Interviewer: The target is the chemotaxis protein CheW: MADKQVVVFRILSEEYGLEISGIQEIVRYQDITRIPEAPLFIKGIVNLRGQVIPVVDLKRRFYQVDSQVTEDTRIVVVKVDDKTIGIIADEVSEVLRIPEEAIEPTPTLLNSFNQSGIIGVGKLEGRLLILLDLENTLSSEELNEIKKVV

The starting design is a 91-residue minibinder: ENYYLGFSKEEWKEAGKYLAEVIKEVAKEEGIEVDESAKTLKEAIDVLKKNPKLREAVMKRLAKIAIEGEGQYANLLIHLIDNPEDLKKVQ

Predicted complex (target, then binder):
């Protein structure tokens, strides 16, 4: 059985999942150093134990809105294309296992609306999780812009 | 430098010591007798493999630590406890 372990996080009112194998760690929100003239989806950089990490704002990327930082805000540190990137989450709620049969493939129509990188939708006891693959969510150009920041 | 999940080989040794301490704490809290002390990551994972009740309790502890953003190794350890074959990538 090919169960997936995912970290469940929230952006606005929607729950998302990332496979734990692609996550280095989850850290509490810390002040982000802004980078002049960086693309809007790049919030800036943080220093994690001496490593400078670019932080991506998926809320800005997906919904073009600003959010308030709260004590629930987390930075999910992930590995994408051999780079370490921070993702801002409004909260991180759990680590859970999803059976493969509970994952429905993304409908073709949703994939055609600039929602690449969605693996599927997990259905668990009245919950819907949008499962992401960040390597396919960010374009090659966006990944190159992130590389330039650090 | 060869990093797995963003951690160095030395950091993986530290993660093993951390897991050993978490096992001791959880075993004491749950009243579970553990026959041998673990000092390395492999030994700690082997202890959990032999004791499913302890493994479940340790996994719950690590998950709570991870989502609170308080332990740099919690995510790594959750992955390795479920995928012990990946230990070969750090040795």

Where do they meet?

Designer: Mainly along the binder's third and fourth helices and the loop between them, which cover CheW's strands and its helical Ile20 and Ser21. The site combines hydrophobic residues, including Val92 and Val95, with positively charged Arg28, Arg49, Arg74 and Arg97. All structures and binding outcomes here are computed, and none is measured.

Interviewer: Would you expect weaker binding with aspartate in place of the binder's Glu70 and tyrosine in place of His79?

Designer: No, better binding is predicted, and this variant becomes the current lead. The shorter aspartate keeps the loop's salt bridge to CheW's Arg28. On helix 4, histidine rests against target Ser21, while the larger tyrosine also reaches Ile20. Binder Glu68 and Asn75 gain hydrogen bonds too. Either replacement could be responsible.

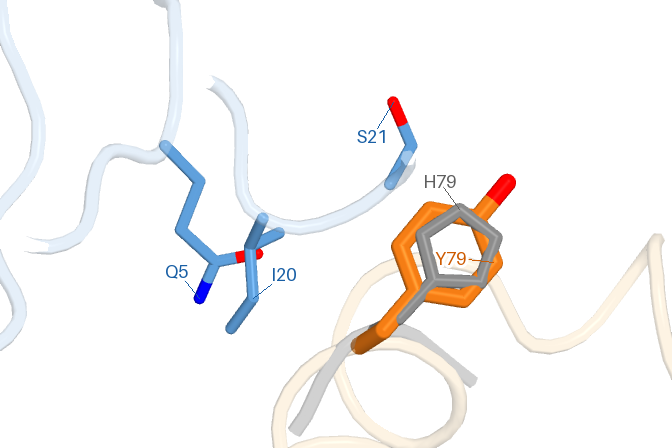
Tyrosine (orange) in place of His79 (gray), with target Gln5, Ile20 and Ser21 in blue. Each close-up shows one of several predicted models, with close polar atoms joined by dashes; the text follows the consensus of the predictions, so the two can differ.

Interviewer: Does isoleucine in place of Gly6, with leucine in place of Asp70, make a stronger or weaker binder?

Designer: A weaker one, by prediction. Ile6, in an early loop, settles against CheW's Gln24, which glycine only grazes. But uncharged Leu70 loses the salt bridge to target Arg28, probably the greater cost.

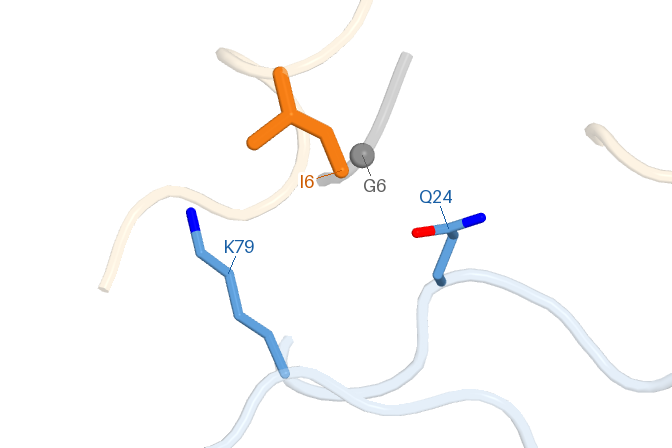
Isoleucine in place of Gly6, with target Gln24 and Lys79.

Interviewer: Is CheW held more firmly with leucine in place of Ile67 and alanine in place of Gly69?

Designer: No, far less firmly, as modelled. Leu67, on helix 3, keeps isoleucine's contacts with target Val92, Ser93 and Glu94. Ala69 presses against target Val27 and Arg28, and neighboring Glu68 loses its backbone hydrogen bond to CheW's Arg74. The added methyl may crowd the loop, or leucine's branching may fit poorly.

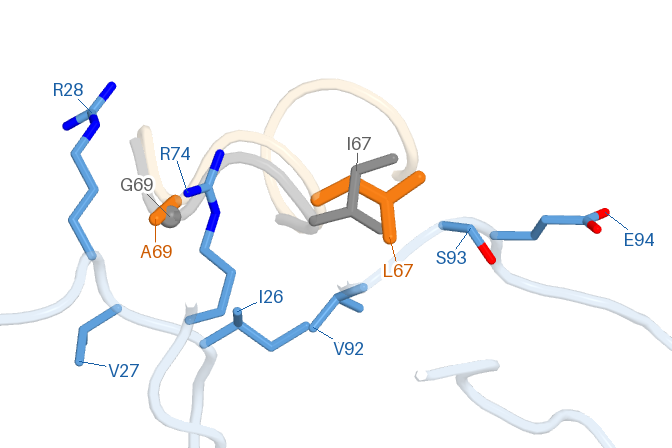
Leucine in place of Ile67 and alanine in place of Gly69, with target Val27, Arg28, Arg74 and Val92 through Glu94.

Interviewer: Does leucine in place of Gly6, with tyrosine in place of Ala63, sacrifice binding strength?

Designer: Yes, predicted strength falls. Leu6 leans on CheW's Lys79, while Tyr63 on helix 3 meets target Val95, as alanine does. The extra bulk may be awkward, but the contacts don't explain the loss.

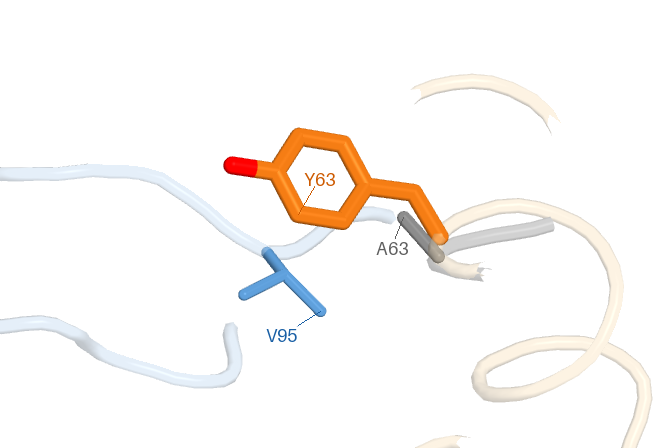
Tyrosine in place of Ala63, with target Val95.

Interviewer: Would you anticipate poorer binding with tyrosine in place of Glu68 and lysine in place of Gln72?

Designer: Yes, far poorer, with no reliable complex predicted. In the current lead, Glu68 hydrogen-bonds through its backbone to CheW's Arg28 and Arg74, and Gln72 bonds to Arg49. Removing a negative charge and adding a positive one probably suits these arginines badly.

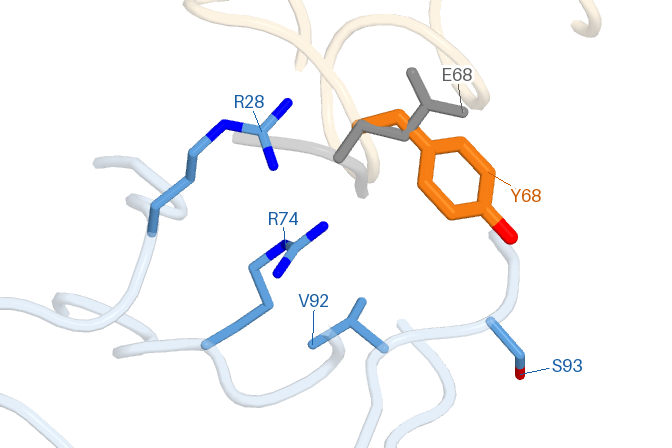
Tyrosine in place of Glu68, with target Arg28 and Arg74.

Interviewer: Stronger or weaker, with lysine in place of both Asp70 and Tyr79?

Designer: Much weaker in the prediction, which cannot place the binder with confidence. Lys70 would set a like charge beside CheW's Arg28, and the other lysine removes the ring covering target Ile20 and Ser21.

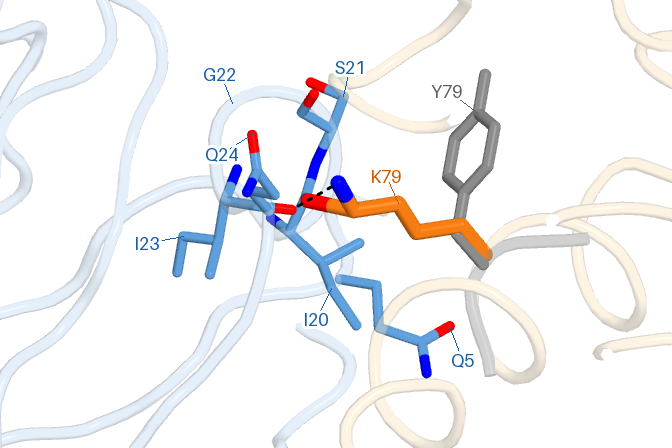
Lysine in place of Tyr79, with target Gln5 and Ile20 through Gln24.

Interviewer: I'm curious whether glutamine in place of Leu5 and histidine in place of Tyr79 tighten the hold.

Designer: No, the computed hold loosens. Binder position 5 only skims the target either way. His79 merely brushes CheW's Ile20 and Ser21, where tyrosine sits snugly, so that replacement is the likelier cause.

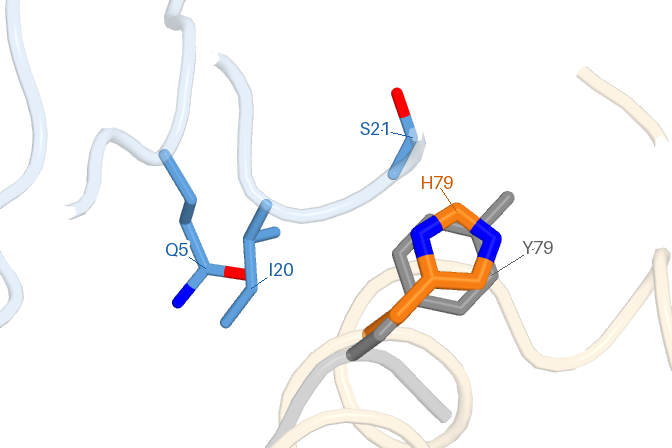
Histidine in place of Tyr79, with target Ile20 and Ser21.

Interviewer: Does lysine in place of both Met59 and Tyr79 cost strength?

Designer: Yes, a large loss is predicted, and the binding arrangement becomes uncertain. Met59, on helix 3, hardly reaches CheW's Gln5. Losing tyrosine's packing may matter more, though both lysines bring positive charge toward an arginine-rich site.

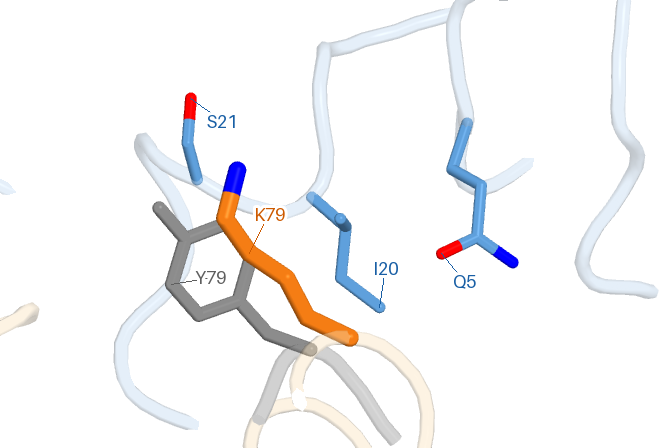
Lysine in place of Tyr79, with target Gln5, Ile20 and Ser21.

Interviewer: Should we expect weaker binding from tryptophan in place of Ile67 and tyrosine in place of Asp82?

Designer: Yes, much weaker binding is expected, with no dependable placement. Tryptophan may be too bulky against CheW's Val92 through Glu94. Tyrosine, meanwhile, cannot make the salt bridge that links Asp82, on helix 4, to target Arg97.

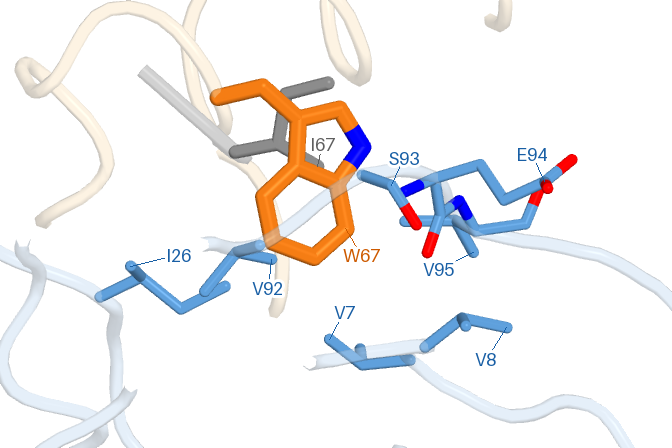
Tryptophan in place of Ile67, laid onto the current lead's pose, with target Val92 through Val95.

Interviewer: Which describes lysine in place of Asp70 with leucine in place of Tyr79, stronger or weaker?

Designer: Far weaker, as computed, and no convincing complex emerges. Leucine could in principle suit CheW's hydrophobic Ile20, but it lacks tyrosine's reach, and Lys70 likely turns attraction to target Arg28 into repulsion.

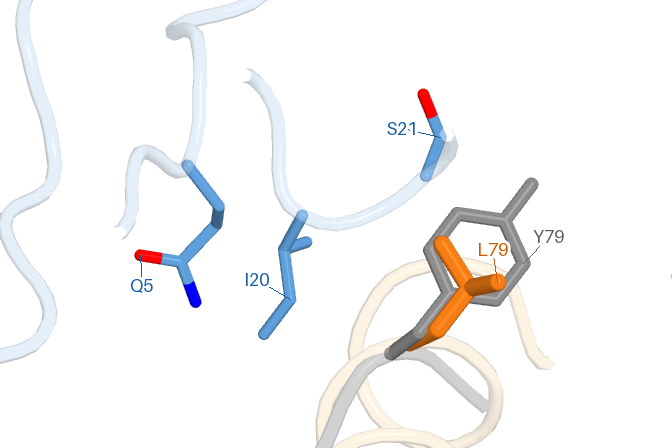
Leucine in place of Tyr79, with target Ile20 and Ser21.

Interviewer: Is the target bound more firmly with glutamine in place of Leu5 and tryptophan in place of Ile67?

Designer: No, far less firmly by prediction, with the binder's position unresolved. The earlier variant with glutamine at position 5 still docks, so suspicion falls on tryptophan crowding the target strand where isoleucine lies.

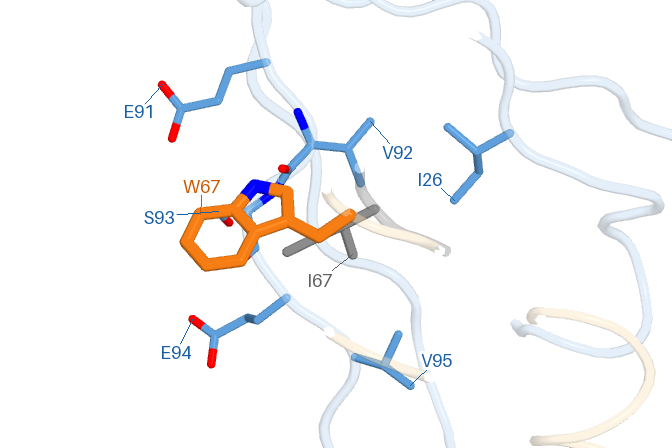
Tryptophan in place of Ile67, laid onto the current lead's pose, with target Ile26 and Glu91 through Val95.

Interviewer: Is strength sacrificed with alanine in place of Leu76 and leucine in place of Ile78?

Designer: No, predicted strength improves, and both helix 4 replacements join the current lead. Position 76 only grazes CheW's Gln24 before and after. Leu78 stays against target Ile20 but leaves Val95. Binder Asn75 gains a hydrogen bond to Ile20's backbone, and binder Leu5 settles on Ser21, while hydrogen bonds from Ile67 to target Arg74 and Asp82 to target Gln5 disappear. The helix may sit better overall, but neither replacement can be credited alone.

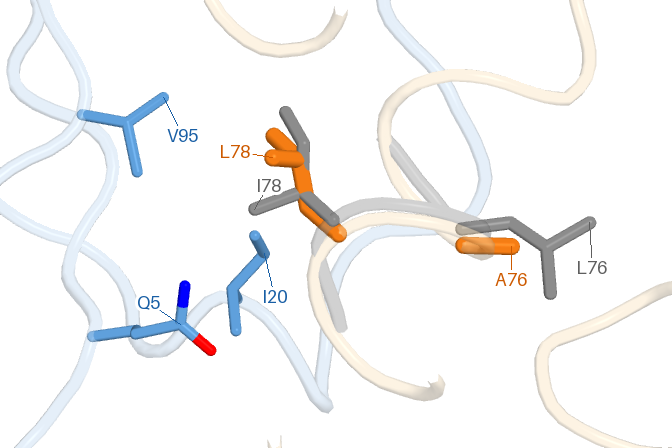
Alanine in place of Leu76 and leucine in place of Ile78, with target Gln5, Ile20 and Val95.

Interviewer: Would you anticipate a decline with glutamate in place of Asp70 and serine in place of Tyr79?

Designer: Yes, weaker binding is predicted. Glutamate preserves the salt bridge to CheW's Arg28, but the small serine keeps only target Ile20, losing Ser21. That reduced coverage may be the cause. Elsewhere, binder Ile67 regains its backbone bond to target Arg74 as Glu68 loses its own.

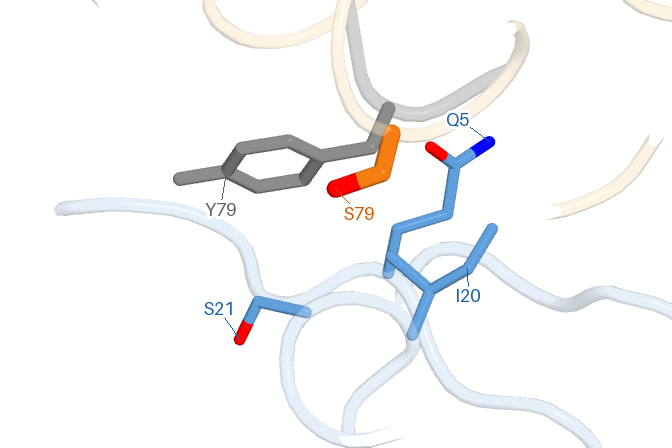
Serine in place of Tyr79, with target Ile20 and Ser21.

Interviewer: Is the binder stronger or weaker with phenylalanine in place of Gly69 and tyrosine in place of Asn75?

Designer: Much weaker as modelled, without a trustworthy pose. Gly69 lies near CheW's Ile26 through Arg28, where a ring probably lacks room. Asn75 hydrogen-bonds to the backbone of target Ile20 and Ile23, a fit tyrosine is unlikely to reproduce.

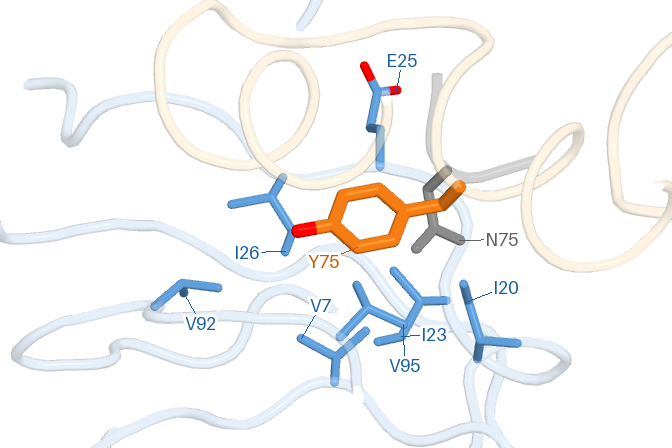
Tyrosine in place of Asn75, with target Ile20, Ile23 and Glu25.

Interviewer: Do methionine in place of Ile67 and glutamine in place of Tyr79 give a firmer grip?

Designer: No, the predicted grip is far weaker, with no clear docking position. Flexible chains replace the branched residue on CheW's Val92 through Glu94 and the ring on its Ile20 and Ser21, plausibly loosening both patches.

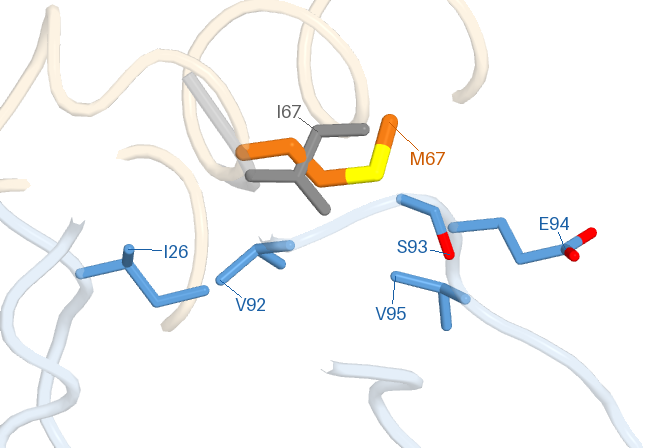
Methionine in place of Ile67, with target Val92 through Val95.

Interviewer: Which design is best overall?

Designer: The one carrying Asp70, Ala76, Leu78 and Tyr79, predicted to bind far better than the start, with a confidently modelled interface: ENYYLGFSKEEWKEAGKYLAEVIKEVAKEEGIEVDESAKTLKEAIDVLKKNPKLREAVMKRLAKIAIEGDGQYANALLYLIDNPEDLKKVQ

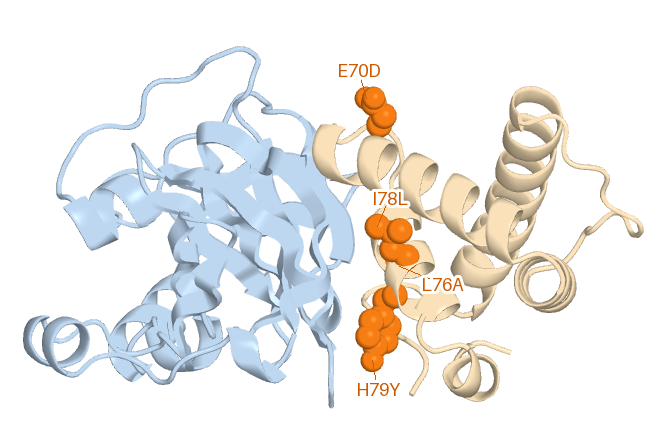
The final complex, with CheW pale blue, the binder pale orange and side chains that differ from the start as orange spheres.

Interviewer: What does CheW want from a binder?

Designer: Because the replacements come in pairs, individual preferences are inferences. The predictions favor acids facing CheW's arginines: Glu68 with Arg28 and Arg74, Asp70 with Arg28, and Asp82 with Arg97. They also favor neutral amides for hydrogen bonding, Gln72 to target Arg49 and Asn75 to the backbone of target Ile20 and Ile23.

For packing, they favor branched Ile67 on the target's Val92 through Glu94, small Ala63 on its Val95, hydrophobic Leu78 on its Ile20, and aromatic Tyr79 across its Ile20 and Ser21. They argue against added bulk at binder positions 63, 67, 69 and 75, losing the acid at 70 or the tyrosine at 79, and new lysines facing this positively charged surface.